Student: This site on a rhodanese-like protein from Haliscomenobacter is mostly helical, with greasy side chains lying among charged ones. How can a nanobody cover the former while accommodating the latter?

The target is: MNLDACEINRWELLRRQLNNLDQQHFQKLQHELPDAVVLDVRTLAEFEAEHLPAAIHMDYFGADLIEKMDALDKSKTYLVYCRSGRRSVRVCVLMRNSGFEKIYNLDGGMKMWV

The starting nanobody is: EVQLVESGGGLVQPGGSLRLSCVGSGRNLRYYDRGWYRQAPGQEPEFLARIFFFDKTEYADSVKGRFTISRDLAKSTVYLQMDYLKPEDTAVYYCNAVDFLSDTQAWGQGTQVTVSS

Predicted structure:
């Protein structure tokens, strides 16, 4: 069944519930919190071509995504990004529902990164 | 693989009520959004209700106020409470589950609901 009309605002509704940071605030938080974890949820190919310093790779499309998420220390701060923000928003929602408390999304993804 | 089985359909008089159940199984099913659809003969399929894995609900305007979606996480079961049933509610009712991350869908086999005097 095709229900495209019900999906139009889903991503934006999810995004609005998150702690969204621009590049400057994302970088500031990473520098100020030595235990903060940068999560790159892009494909392996994207990650290997270029990624933020010290980023941990957790492929959005990986069959083991949820197992990898469940293995993370839920007490830490997570700075989550992908290319455009679309994948990272969904990962942030999933993490919040799974008991992670300190989660930040890079708004606009790496596309906006200068 | 996620598998879904509907039950609770049957014959009911106009103004009556039915509660449909959708029992699910499969890896990571708790992270699937669950929904109900129906299709009458010669008609397009119609969305009815959805419950997101994070408990937000959505309803089609045609059933808002009469139908209620709910779930029991311990039983991996989603329900559709249907009240004030009308002859135009006659259809095969399907549940589905949509993986929140991949949008991959699983569908049940359907259960017939007939509203008739």
């Amino acid at each position: 069944m095709n229900l495209d009309a019900c999906e139009i605002n889903r991503w934006e509704l999810l995004r609005r519930q998150l702690n969204n940071l621009d590049q400057q605030h994302f970088q500031k938080l990473q520098h100020e919190l030595p235990d903060a974890v940068v999560l790159d949820v892009r494909t392996l190919a994207e990650f290997e071509a270029e990624h933020l310093p010290a980023a941990i790779h957790m492929d959005y499309f990986g069959a083991d995504l949820i197992e990898k998420m469940d293995a993370l220390d839920k007490s830490k701060t997570y700075l989550v990004y992908c290319r455009s923000g679309r994948r990272s928003v969904r990962v942030c929602v999933l993490m919040r529902n799974s008991g992670f408390e300190k989660i930040y999304n890079l708004d606009g993804g790496m596309k906006m990164w200068v | 693989e996620v598998q879904l089985v509907e039950s609770g359909g049957g014959l009911v008089q106009p103004g009556g009520s039915l509660r449909l159940s959708c029992v699910g199984s499969g890896r990571n099913l708790r992270y699937y959004d669950r929904g109900w659809y129906r299709q009458a003969p010669g008609q397009e399929p119609e969305f009815l209700a959805r419950i997101f894995f994070f408990d937000k609900t959505e309803y089609a305007d045609s059933v808002k106020g009469r139908f209620t979606i709910s779930r029991d996480l311990a039983k991996s079961t989603v329900y559709l409470q249907m009240d004030y049933l009308k002859p135009e509610d006659t259809a095969v009712y399907y549940c589905n589950a949509v993986d929140f991350l991949s949008d991959t869908q699983a569908w049940g086999q359907g259960t017939q609901v007939t509203v008739s005097s």

Tutor: We can compare candidates one at a time, numbering each chain sequentially. Every structure and outcome here is a computed prediction, with no laboratory measurement behind it.

Student: The first change is F54D, in the binder's CDR2. The phenylalanine rests against target L14 and V93. What happens?

Tutor: The candidate is predicted to bind more tightly and becomes the running best. D54 only grazes target N97, but in CDR3, F100 gains contact with target L94 and L101 adds a backbone hydrogen bond to target R90. Removing the ring may let CDR3 settle more closely.

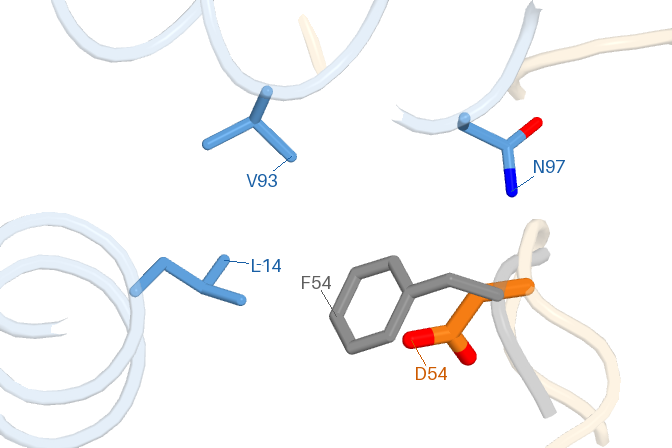
F54D near target L14, V93 and N97, with the old side chain gray, the new one orange and target residues blue. Dashes in these pictures mark polar contacts in a single prediction; the text goes by what most predictions agree on, which may be fewer bonds.

Student: What about F52T+K56S, also in CDR2? F52 touches target R10, while K56 has no lasting partner.

Tutor: Predicted binding is essentially unchanged, so the running best stays. T52 just brushes target R10, and L101 loses its hydrogen bond to target R90. The ring at 52 appears dispensable.

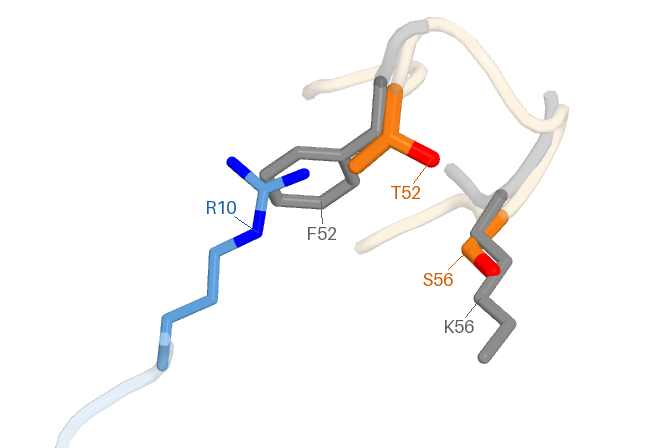
F52T+K56S, shown with target R10.

Student: Binder L101 lies against target Y60, L65 and L94, with backbone hydrogen bonds to Y60 and R90. How does L101Y fare?

Tutor: It is predicted to bind far more weakly, and leucine stays. No reliable placement emerges, so new contacts cannot be described. Perhaps tyrosine is too long and rigid for the space leucine fills.

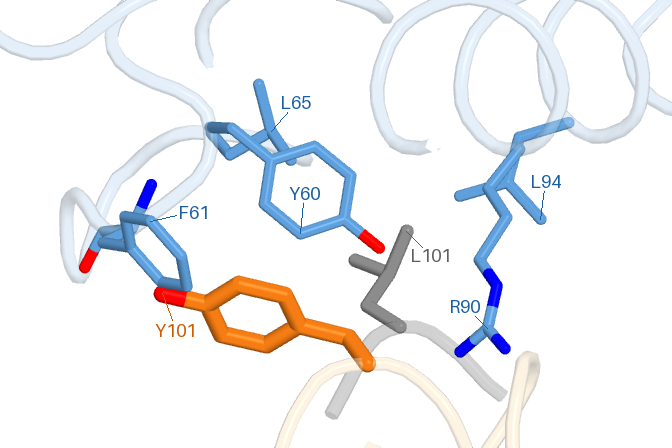
L101Y laid onto the earlier pose, among target Y60, F61, L65, R90 and L94.

Student: And F100E? That ring touches target R10, L14, R90, V93 and L94, and its backbone hydrogen-bonds to R90.

Tutor: This candidate is also expected to bind much more weakly and is dropped. E100 forms a salt bridge with target R90, but the binder shifts. One charge pair probably cannot replace such broad nonpolar packing.

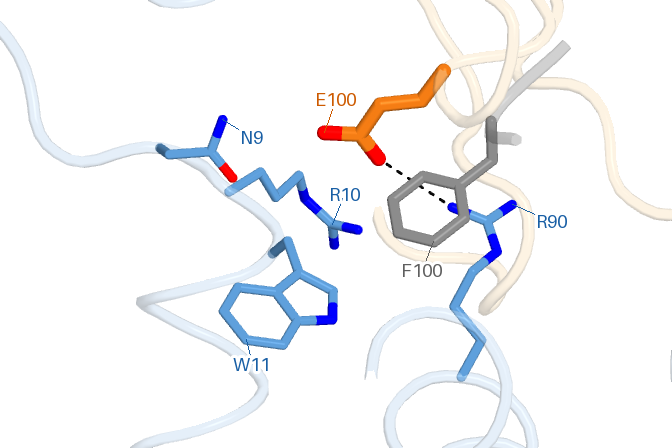
F100E near target N9, R10, W11 and R90, with the old binder laid onto the new pose.

Student: Next is F52T+T104K. F52 contacts target R10, and T104 in CDR3 has no consistent contact.

Tutor: The pair is predicted to bind more tightly, and both changes join F54D in the running best. T52 sits against target R10, while K104 finds no steady partner. These contacts do not explain the gain, and neither change is tested alone.

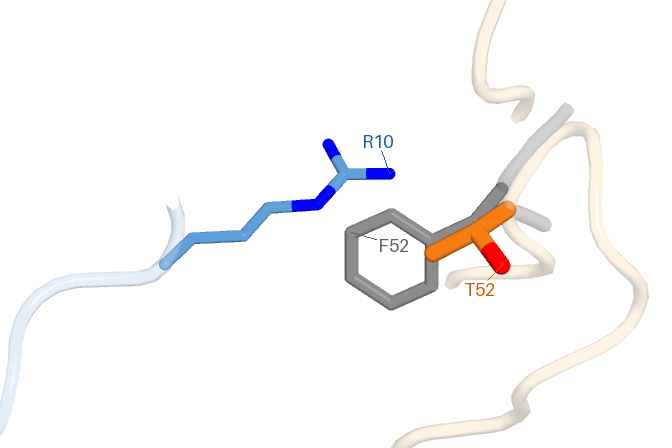
F52T beside target R10.

Student: What of R27H+F53I? R27 in CDR1 pairs with target E67 and hydrogen-bonds to the backbone of target A63. F53 in CDR2 leans on target L94 and N97.

Tutor: The prediction is that it binds more weakly, so neither is kept. H27 loses both links, and I53 only skims the ring's partners. Either loss could be responsible.

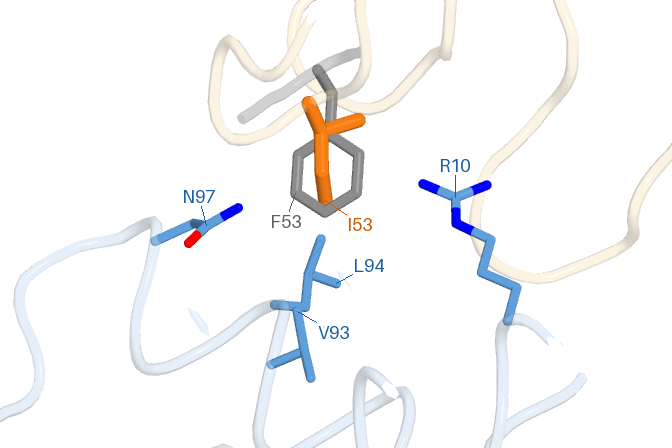
F53I with target R10, V93, L94 and N97.

Student: Suppose we take R27N+F100W, replacing that same arginine and the ring spanning target R10, L14, R90, V93 and L94.

Tutor: That candidate is predicted to bind far more weakly and is set aside. N27 holds no stable contact, and the binder moves. W100 meets target R10, W11, L14 and R90 but leaves V93 and L94. The larger ring may fit poorly, though the lost salt bridge could matter too.

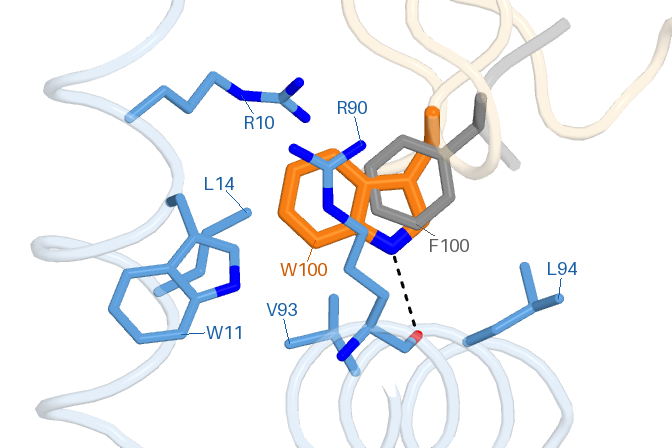
F100W among target R10, W11, L14, R90, V93 and L94.

Student: How about N28L+F53I? Binder N28 touches target I66, and F53 covers target L94 and N97.

Tutor: It is modelled as binding more weakly, leaving the running best in place. L28 loses target I66, and I53 again makes only glancing contact. Both candidates containing F53I do worse, which casts suspicion on it without isolating it.

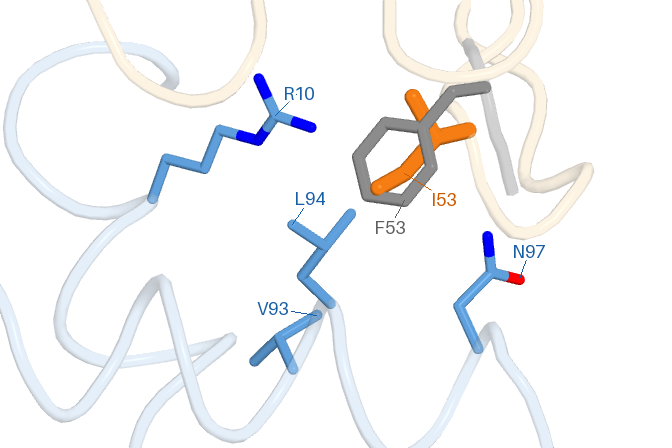
F53I, from N28L+F53I, near target R10, V93, L94 and N97.

Student: What does F53Q do alone, at that same spot beside target L94 and N97?

Tutor: With glutamine, the nanobody is predicted to bind much more weakly, so F53 remains. Q53 scarcely reaches either residue, and binder L101 loses target L65. A flexible amide seems a poor substitute for a flat, nonpolar face.

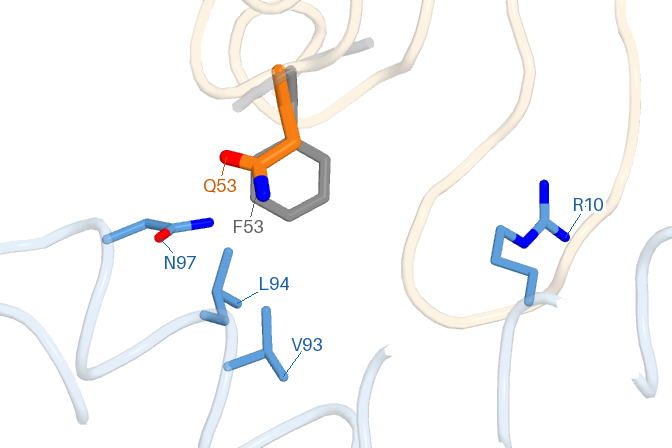
F53Q with target R10, V93, L94 and N97.

Student: Then F53Y+D55G? It alters the same ring, plus a CDR2 aspartate with no regular target contact.

Tutor: This pair is predicted to bind far more weakly and is discarded. Y53 keeps the packing and adds a hydrogen bond to target N97, while binder Y31 loses its bond to target S98 and T52 leaves target R10. The cause is unclear: the hydroxyl may nudge the interface, or glycine may loosen the loop.

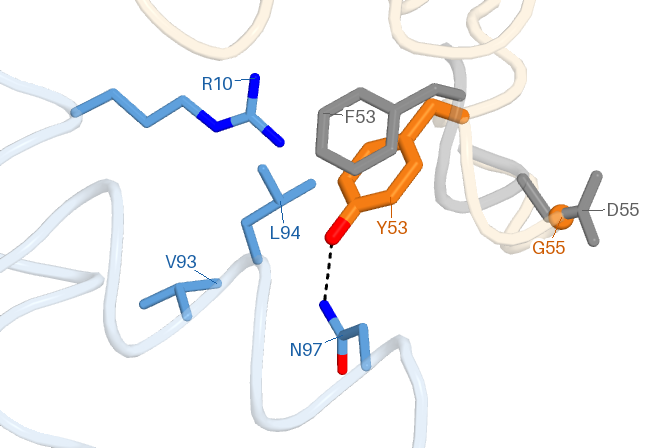
F53Y+D55G near target R10, V93, L94 and N97.

Student: In CDR1, Y31 nestles against target I66, M69 and L94 and hydrogen-bonds to S98. What follows from Y31F?

Tutor: It is predicted to bind more tightly and becomes the running best. F31 keeps the same nonpolar partners without the hydrogen bond. Possibly that bond does not repay the cost of stripping water from the hydroxyl.

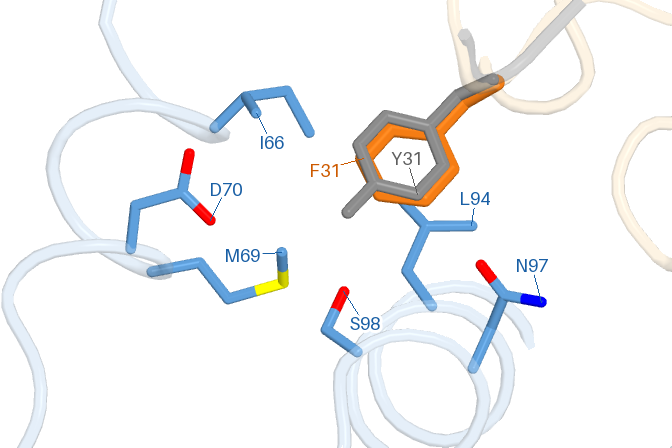
Y31F among target I66, M69, D70, L94, N97 and S98.

Student: With F31 now against target I66, M69 and L94, what about F31M?

Tutor: The methionine version is expected to bind far more weakly, so F31 stays. M31 retains only target I66, suggesting that a slender chain cannot span the patch as a ring does.

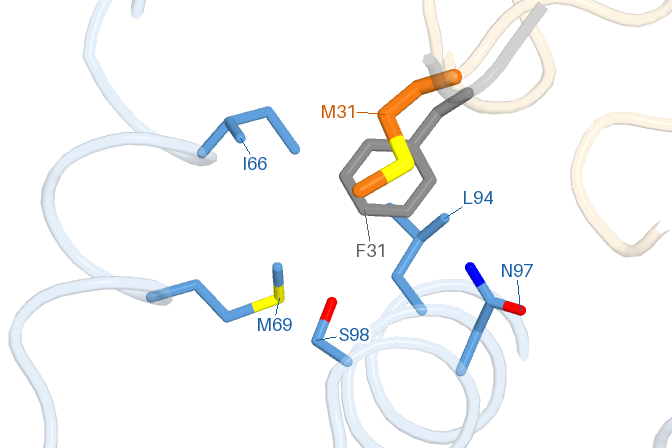
F31M with target I66, M69, L94, N97 and S98.

Student: D103 in CDR3 forms a salt bridge with target R90. How does D103S compare?

Tutor: It is predicted to bind much more weakly and is not kept. S103 has no steady partner, and CDR1 shifts toward target Y60 and F61, with binder R27 abandoning target E67. The salt bridge likely helps position the whole nanobody.

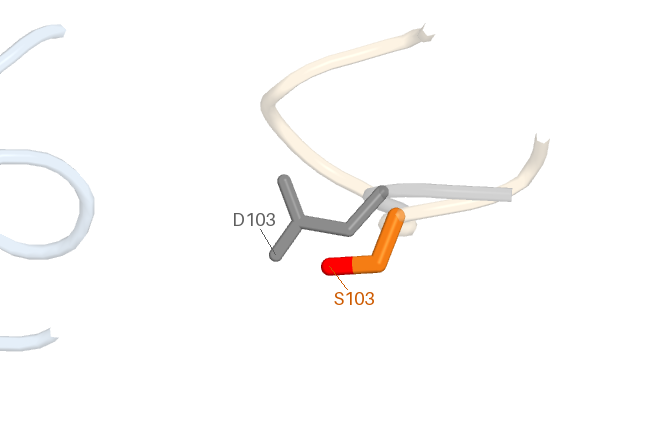
D103S with the old binder laid onto the new pose, and no target residue close enough to draw.

Student: And R30M? This CDR1 arginine pairs with target D70.

Tutor: Here too the candidate is predicted to bind far more weakly, so arginine remains. M30 lies against target L65 and I66 in a displaced pose, and binder R27 and N28 lose their earlier partners. The new greasy contact apparently cannot replace a charge pair that orients the loop.

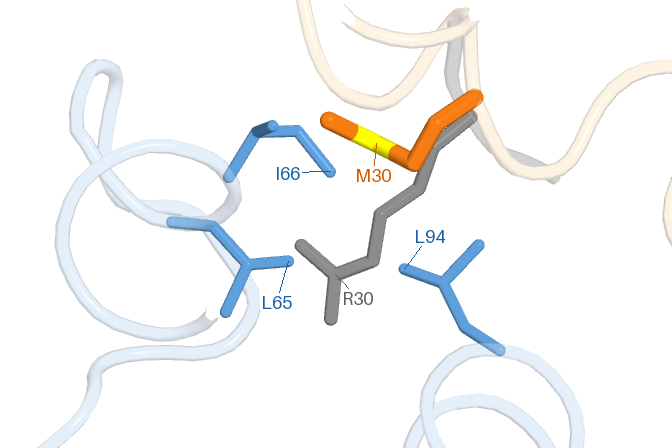
R30M near target L65, I66 and L94, with the old binder laid onto the new pose.

Student: What about D103Y, again replacing the partner of target R90?

Tutor: The model has it binding far more weakly, and aspartate stays. Y103 makes no lasting contact, and CDR1 slides toward target Y60, F61 and G62. Since small and large neutral replacements both fare badly, the negative charge is probably what matters.

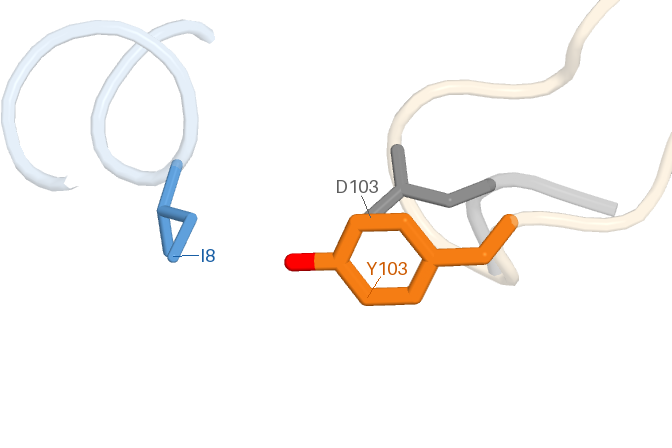
D103Y near target I8, with the old binder laid onto the new pose.

Student: How does F31L fare, where the ring meets target I66, M69 and L94?

Tutor: It is predicted to bind much more weakly, so phenylalanine is retained. L31 reaches target I66 and L94 but misses M69. As with methionine, being hydrophobic seems insufficient without the ring's breadth.

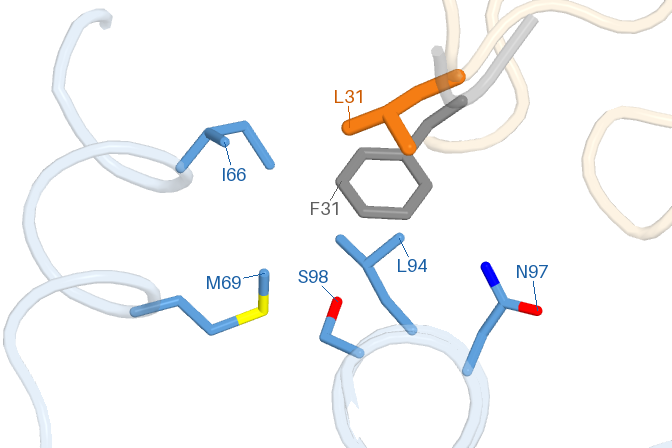
F31L with target I66, M69, L94, N97 and S98.

Student: Which design is best overall?

Tutor: The one carrying Y31F+F52T+F54D+T104K. It is predicted to bind far more tightly than the start, with a confidently modelled interface.

Its sequence is: EVQLVESGGGLVQPGGSLRLSCVGSGRNLRFYDRGWYRQAPGQEPEFLARITFDDKTEYADSVKGRFTISRDLAKSTVYLQMDYLKPEDTAVYYCNAVDFLSDKQAWGQGTQVTVSS

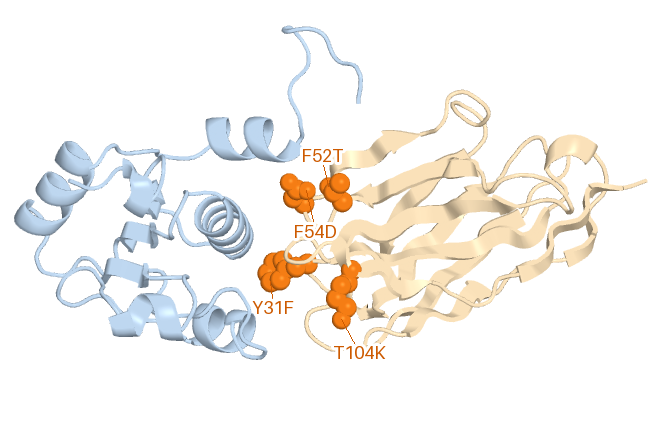
The final complex, with the target pale blue, the binder pale orange and side chains that differ from the start as orange spheres.

Student: So what does this target want from a binder?

Tutor: The predictions favor a closely fitted nonpolar core around target L94, built from phenylalanines at binder positions 31, 53 and 100 and leucine at 101. Around it they favor complementary charges: binder R27 with target E67, R30 with target D70, and D103 with target R90. Positions 52 and 54 can be small and polar, and in the final model binder D33 and D54 both pair with target R10.

They argue against neutralizing binder R30 or D103, putting glutamine at 53 or glutamate at 100, enlarging 101 to tyrosine, or trading the ring at 31 for an aliphatic chain. Within the core, matching the shape appears to count for more than adding a polar bond.